Binder mutations against the DUF4304 domain-containing protein of Actinoplanes atraurantiacus

The target is a DUF4304 domain-containing protein from Actinoplanes atraurantiacus.

Target sequence: MISKQVGPALKAAGFKRSSGTFRLRSGDGDAIVLEFQGSGSSGGDLSLFYLNMAASTGGFLRWQATRGFVEAPRLPRTMPSQWWNRLDAAPDFVDAVVPGFPIGRDTWRLTSPKAAKRCGDLLAAALPARILPQIEKILDHYRQIDDALRAGQVVLPPPPSTALGGFHFVKKPDHPYLAWALSESGGSHGG

Starting minibinder: MEEEKFKYRGFDVRLIFSDKGTKIKVKNSELPGRPPESASGSKVSKEKAREFAKEMVDMMVDN

This is the structural model for those sequences.
Amino acid sequence: MISKQVGPALKAAGFKRSSGTFRLRSGDGDAIVLEFQGSGSSGGDLSLFYLNMAASTGGFLRWQATRGFVEAPRLPRTMPSQWWNRLDAAPDFVDAVVPGFPIGRDTWRLTSPKAAKRCGDLLAAALPARILPQIEKILDHYRQIDDALRAGQVVLPPPPSTALGGFHFVKKPDHPYLAWALSESGGSHGG
Amino acid sequence: MEEEKFKYRGFDVRLIFSDKGTKIKVKNSELPGRPPESASGSKVSKEKAREFAKEMVDMMVDN
């Protein structure tokens, strides 16, 4: 239902779709992943979903392959990823918050086909115009770190501030990925 | 299909192993209404799946 509006917009931005997952590949195997994840609480005319967002460089995905996630470079997922979050639902589509529990903020709620069309139109506009540029900024941050590693330097500046927030996998200068990536640039590859 | 469950840093962790791959679900025990965070991927050893699940939790707690 949402795919009628969102699919063409993301394809125009260079994404390739597989079921509910959209992947944008760039550079040396870098990836942005957007995943529409249905909720088990959906039913009848009610549709609940999450929009999972992730970004990873090709280096990070190759490192994950050496750790047993061998498909990560070819078929990146929202996890494992270098950066991850769920997109907060727009006010008109946020699921009701249970009193005393600040939950559902990132749960998108569709109550009719008309609501699904309005949500799809909203996301088709917002994803390329507002959301993807912020994800690209996060990915560019990790590209700069990977560039420094290829030059033999370990530099871990703080990530950019974005409205998307989220979780960063590599936060410390002694993180194993940084050592591995530095070693890879020296002609030694883990895979 | 095989499952493993454990607790880690206030999260309930569920690992699901199948011929199709490995699923990892981490649920914050303090937020009963929030659905678990979920990752799916290639088939990995149980040890690697446990490591990754703990990394998911560490990501969420330490950020």

All structures and outcomes described here are computed predictions, and none is a measurement.

Variant 1. E55L changes a glutamate in the binder's helix that forms a salt bridge with target R67 and rests against target F169. The mutation is predicted to be damaging, so the starting design remains the incumbent. The variant cannot be placed on the target with confidence. Leucine could still offer a nonpolar surface to the aromatic ring, but it cannot pair with arginine, which suggests that the charge matters.

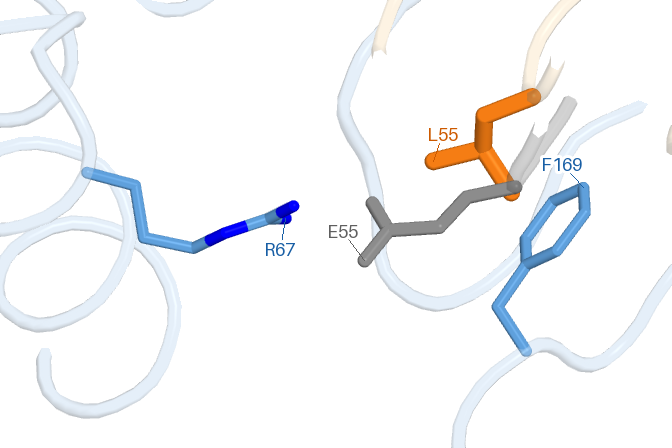
Binder mutation E55L with target R67 and F169, the old side chain in gray, the new one in orange and the target's residues in blue. These views use one predicted model apiece and draw its polar contacts as dashes; only those that persist from model to model count as bonds in the text.

Variant 2. G33A and R34K alter a binder loop, where G33 has no consistent partner and R34 forms a salt bridge with target D106 while lying near the like charge of target R86. Predicted binding is essentially unchanged, and the incumbent stays. K34 makes no lasting contact, but A33 meets target V98 and the binder shifts. Binder L31 reaches target F101, binder P36 gains a backbone hydrogen bond to target R86, and binder E37 approaches the like charge of target D106. Gains and losses may roughly cancel.

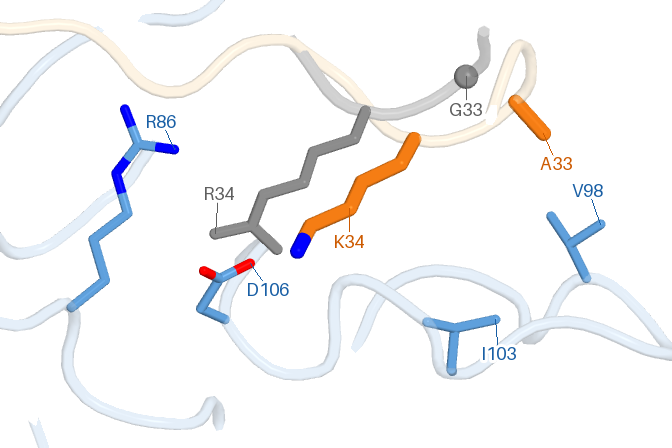
Binder mutations R34K and G33A with target R86, V98, I103 and D106.

Variant 3. F52K puts a lysine in place of the binder helix phenylalanine that lies against target F69. Predicted binding is reduced, and the mutation is dropped. No reliable arrangement of the complex emerges. A flexible, charged side chain is probably a poor substitute for a ring that buries nonpolar surface against another ring.

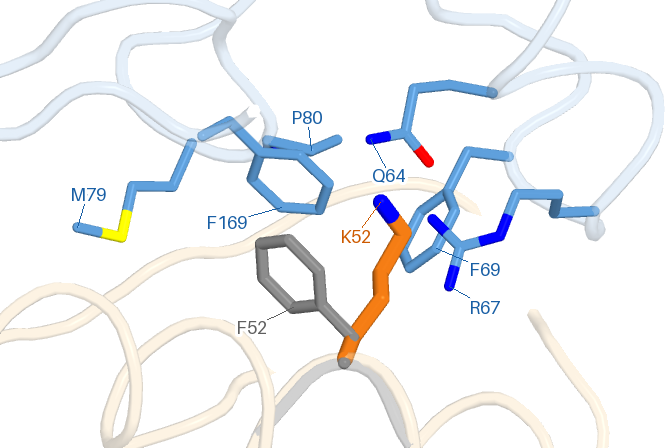
Binder mutation F52K, overlaid on the earlier design's pose, with target Q64, R67, F69, M79, P80 and F169.

Variant 4. E55A and D62S remove acidic side chains from the binder's helix. E55 engages target R67 and F169, while D62 makes a backbone hydrogen bond to target K171. The pair is inferior to the incumbent by the score, and its position on the target is uncertain. Loss of the salt bridge would fit variant 1, although the effect of D62S cannot be separated out.

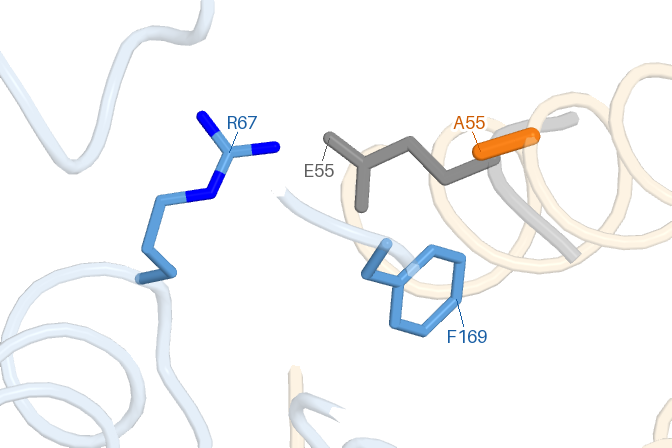
Binder mutation E55A with target R67 and F169.

Variant 5. P32M replaces a binder loop proline with no regular target contact, and F52A trims away the binder ring that meets target F69. Together they are predicted to impair binding, and neither is kept. The modelled complex is too uncertain to read contacts from. Alanine may leave a gap beside target F69, and losing the proline may also loosen the loop.

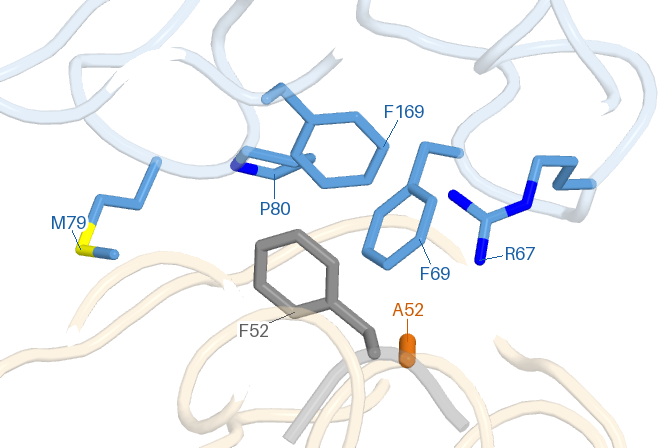
Binder mutation F52A with target R67, F69, M79, P80 and F169.

Variant 6. F52L and E55R change the binder helix at both its contact with target F69 and its salt bridge to target R67. The combination is predicted to be deleterious, leaving the incumbent in place. It yields no dependable binding geometry. An arginine facing target R67 would turn attraction into repulsion, though the smaller residue at binder position 52 could contribute too.

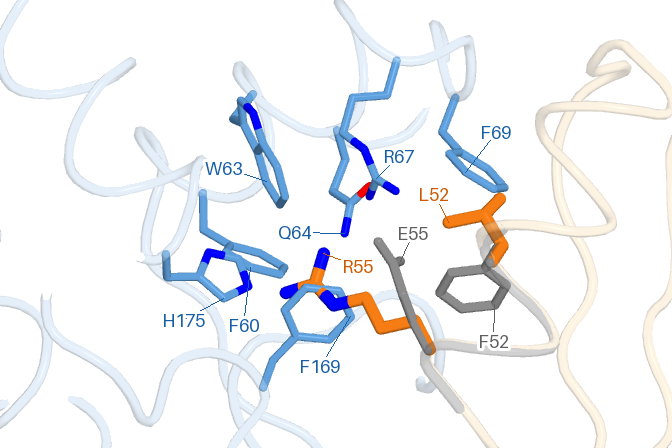
Binder mutations E55R and F52L, overlaid on the earlier design's pose, with target F60, W63, Q64, R67, F69, F169 and H175.

Variant 7. P32L in the binder's loop and E51Y in its helix both replace residues without a consistent target contact. By the score this variant is inferior, and it is set aside. Its placement is unreliable, and the original contacts do not explain the loss. An effect on the binder's own shape or charge is possible.

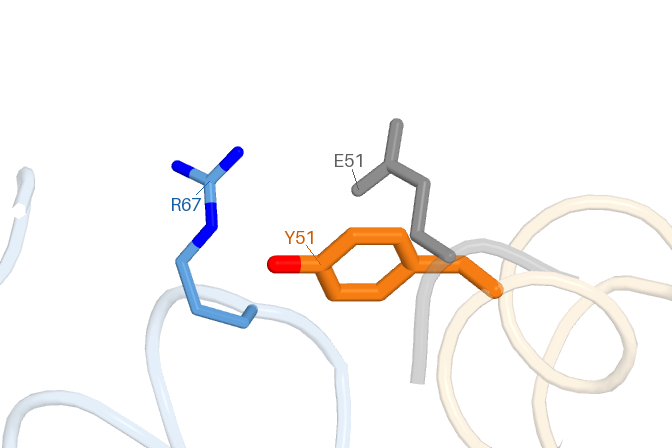
Binder mutation E51Y with target R67.

Variant 8. E37R reverses the charge of a residue in the binder's fourth strand that pairs with target R86 and touches target W84. Alongside it, E55I removes the binder's partner for target R67. The mutations are predicted to be damaging and are not carried forward. No trustworthy docking results, plausibly because both salt bridges are given up at once.

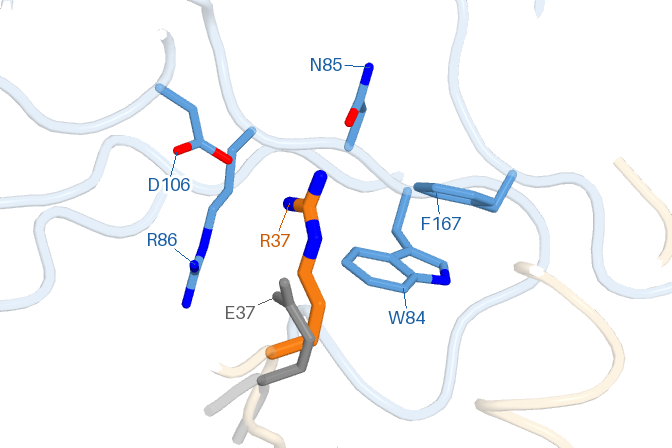
Binder mutation E37R with target W84, N85, R86, D106 and F167.

Variant 9. E55S substitutes a small polar residue for the binder glutamate beside target R67 and F169. It is predicted to impair binding, so the starting design is still the incumbent. Once again the complex is poorly defined. Since leucine and serine each do worse on their own, the site seems to favor glutamate's combination of reach and negative charge.

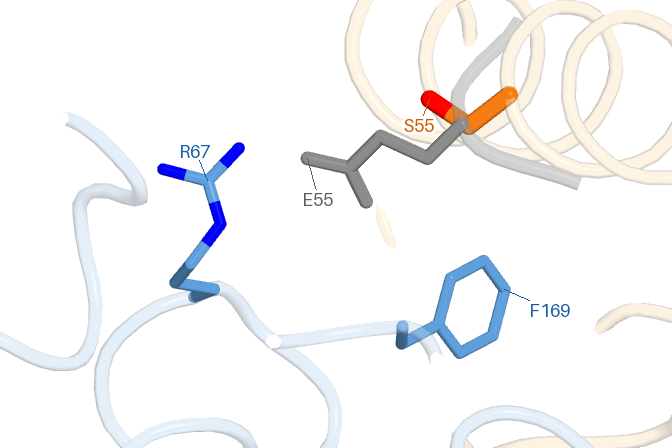
Binder mutation E55S with target R67 and F169.

Variant 10. M59I exchanges a flexible methionine in the binder's helix, in contact with target F169, for a branched side chain. Predicted binding is greatly improved, and this variant becomes the incumbent. I59 keeps target F169 and also reaches target W84, which binder E37 releases. Binder T22 and A39 now meet target F69, and binder S42 hydrogen bonds to the backbone of target G68 as binder V44 eases off that residue. The gain may come from a more hydrophobic neighbor for the tryptophan, together with this wider resettling.

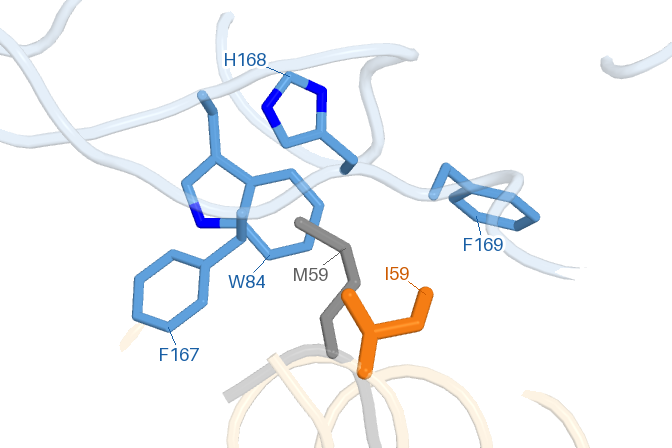
Binder mutation M59I with target W84, F167, H168 and F169.

Variant 11. E37K reverses the charge of the binder strand residue that forms a salt bridge with target R86. The mutation is predicted to be strongly deleterious, and the M59I incumbent stands. K37 places a positive charge near that arginine, and repulsion is the likely cause. Binder S42 also loses its hydrogen bond to target G68, among other losses. New contacts from binder F52 to target P80 and F169 evidently do not compensate.

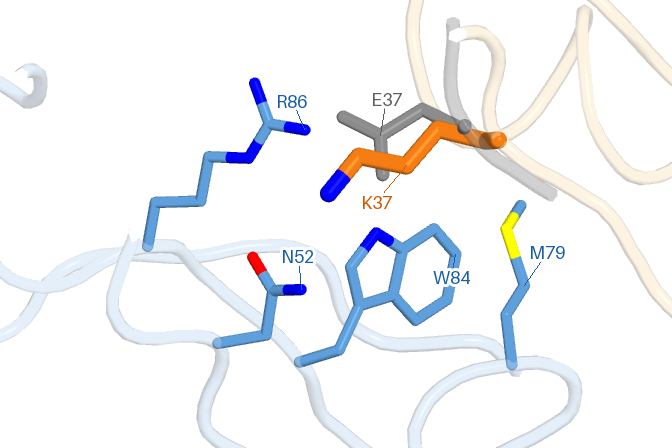
Binder mutation E37K with target N52, M79, W84 and R86.

Variant 12. F52L and M56S shrink binder helix residues: F52 lies against target R67 and F69, and M56 against target M79. Predicted binding is sharply reduced, and both mutations are discarded. L52 retains only target F69, S56 just grazes target M79, and binder T22 and I24 come away from target F69. Thinner hydrophobic packing probably accounts for the drop, but neither mutation can be singled out.

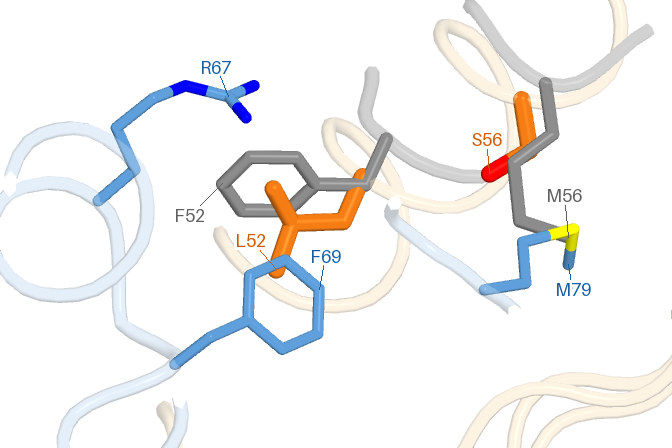
Binder mutations F52L and M56S with target R67, F69 and M79.

Variant 13. G41T adds a side chain to the binder's fourth strand, where glycine only brushes target F69 and E71. It is predicted to be advantageous and joins M59I in the incumbent. T41 sits against target G68 and F69, while binder S42 gains a backbone-to-backbone hydrogen bond with target G68 and a contact with target V70. Binder T22, I24 and A39 give up target F69. Threonine suits strands, so it may steady this segment for backbone pairing while covering the ring itself.

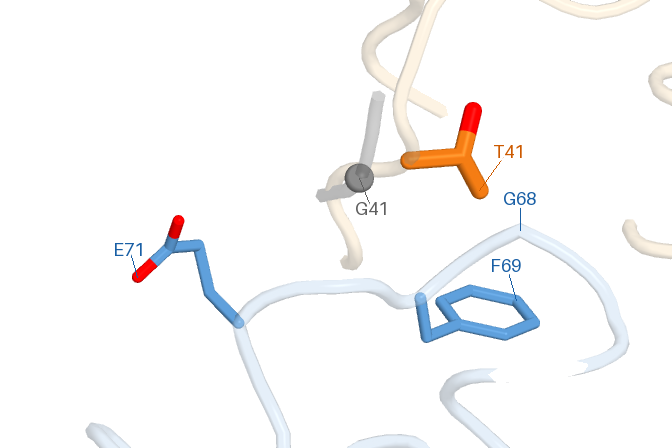
Binder mutation G41T with target G68, F69 and E71.

Variant 14. E37K is now made in the binder carrying T41, where E37 touches target M79 and pairs with target R86. The variant is inferior by the score and is not adopted. K37 preserves the contact with target M79 but sets like charges together at target R86, which binder R34 no longer lies against. As in variant 11, a positive charge here appears unfavorable.

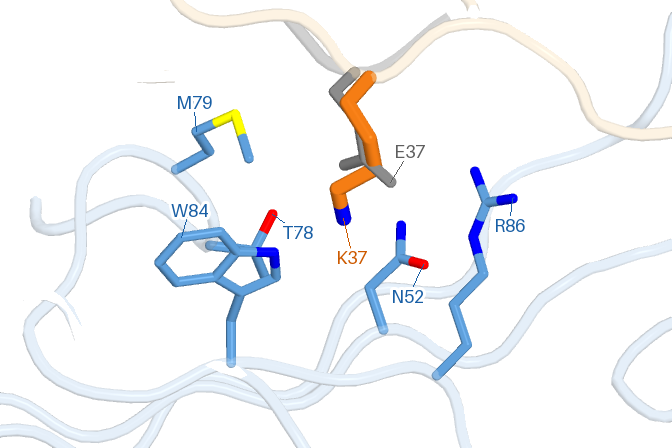
Binder mutation E37K with target N52, T78, M79, W84 and R86.

Variant 15. E30Y introduces an aromatic ring at a binder loop position with no persistent target contact. The change is predicted to be neutral, and the incumbent is retained. Y30 finds no steady partner either, so this side chain probably lies too far from the target to matter much.

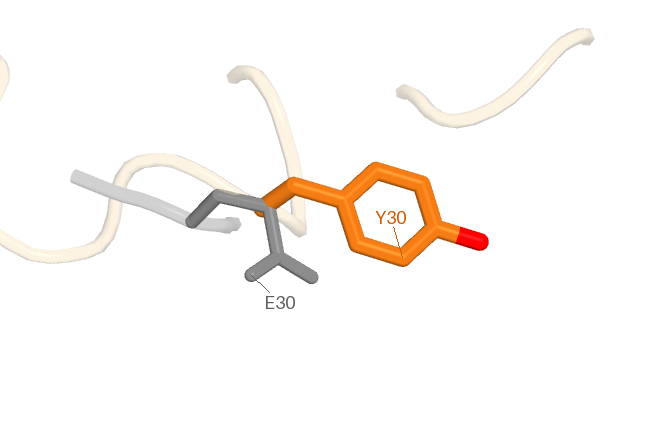
Binder mutation E30Y, with no target residue near enough to be drawn.

Variant 16. R34M removes the binder loop arginine that pairs with target D106 and lies against target R86. I59L reshapes the binder helix residue spanning target W84 and F169. The pair is predicted to impair binding severely and is dropped. M34 only skims target F101, and L59 holds target F169 but not W84. Binder L31 leaves target I103, and binder N63 loses its hydrogen bond to the backbone of target H168. Uncovering the tryptophan and breaking the salt bridge may both contribute.

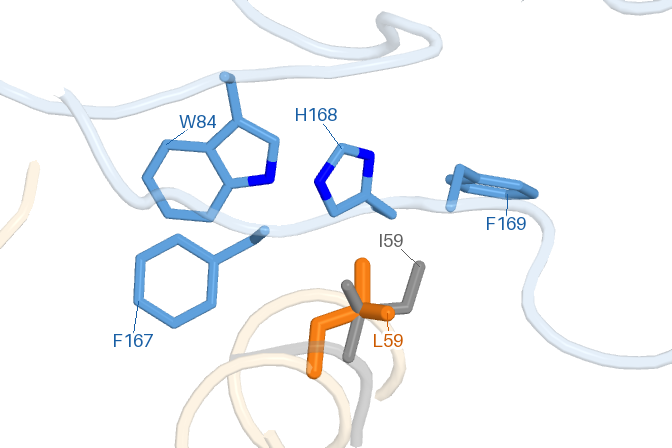
Binder mutation I59L with target W84, F167, H168 and F169.

Variant 17. V44S changes a binder loop residue in slight contact with target G68, and F52W enlarges the binder ring next to target R67 and F69. This variant is far inferior by the score, so the incumbent holds. S44 has no stable contact, W52 keeps only target F69, and binder S42 loses its hydrogen bonding to target G68. The bulkier ring may displace the neighboring strand, or the serine may unsettle the loop that follows it.

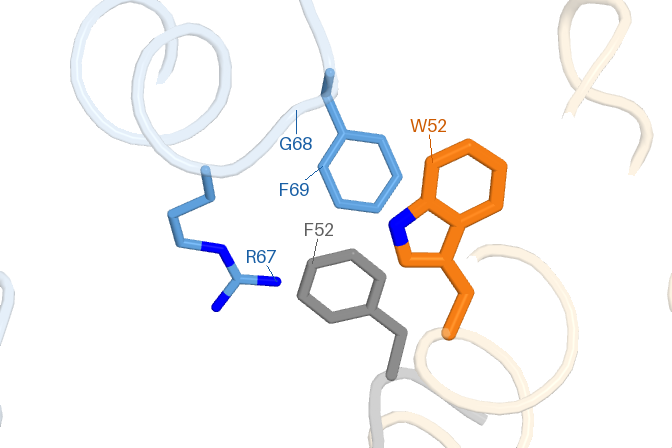
Binder mutation F52W with target R67, G68 and F69.

Variant 18. E37I replaces the binder glutamate that touches target M79 and pairs with target R86. I59M restores methionine where the binder's isoleucine meets target W84 and F169. Together they are predicted to be beneficial, and the variant becomes the incumbent. I37 gives up the salt bridge and lies against target M79 and W84. M59 now contacts target M79, W83, F167, H168 and F169, with a backbone hydrogen bond to target K171, although binder N63 loses its hydrogen bond to target H168. Plausibly I37 takes over covering the tryptophan, freeing the longer methionine to fit among the nearby rings. Neither mutation is tested alone in this background, so the credit belongs to the pair.

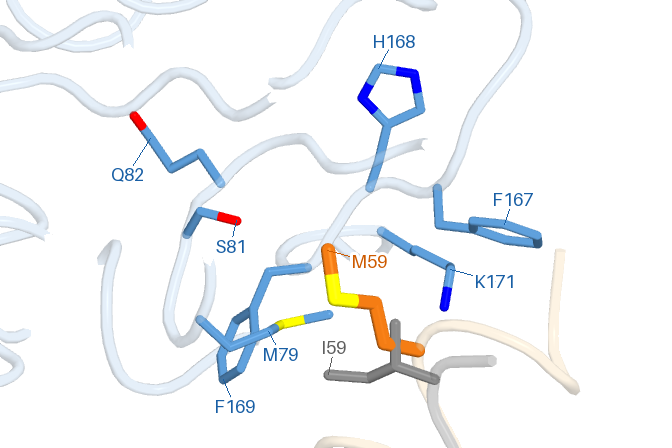
Binder mutation I59M with target M79, S81, Q82, F167, H168, F169 and K171.

The best design overall is variant 18. It differs from the start only by E37I and G41T, since binder position 59 has returned to methionine. Its predicted binding is greatly improved over the start, and its interface is modelled with confidence.

Final minibinder: MEEEKFKYRGFDVRLIFSDKGTKIKVKNSELPGRPPISASTSKVSKEKAREFAKEMVDMMVDN

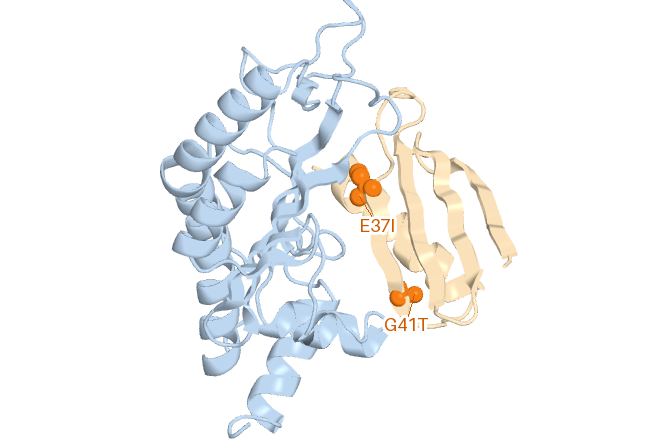
The whole final complex, with the target in pale blue, the binder in pale orange and the side chains that differ from the start as orange spheres.

The predictions favor a binder that covers the target's nonpolar residues F69, M79, W84, F167 and F169. On the binder's helix, this means phenylalanine at 52 against target R67 and F69, with methionines at 56, 59 and 60 over the rest of that surface. Glutamate at binder position 55 adds a salt bridge to target R67, and every variant replacing it is predicted to bind less well. Binder positions 37 and 59 are best considered together: isoleucine at 59 is favored alongside glutamate at 37, but isoleucine at 37 with methionine at 59 is better still. Both arrangements put a branched hydrophobic residue on target W84.

On the binder's strand, the predictions favor threonine at 41 against target F69, with binder S42 hydrogen bonded to the backbone of target G68. In the binder's loop, R34 pairs with target D106 and P35 rests on target Q37 and Y50, though losing that salt bridge is tolerated when R34K accompanies G33A.

What the predictions disfavor in the binder is a positive charge at 37 near target R86, loss of the acid at 55, and lysine at 52. Alanine, leucine and tryptophan at 52, serine at 56 and leucine at 59 also look risky, although each appears only alongside another mutation.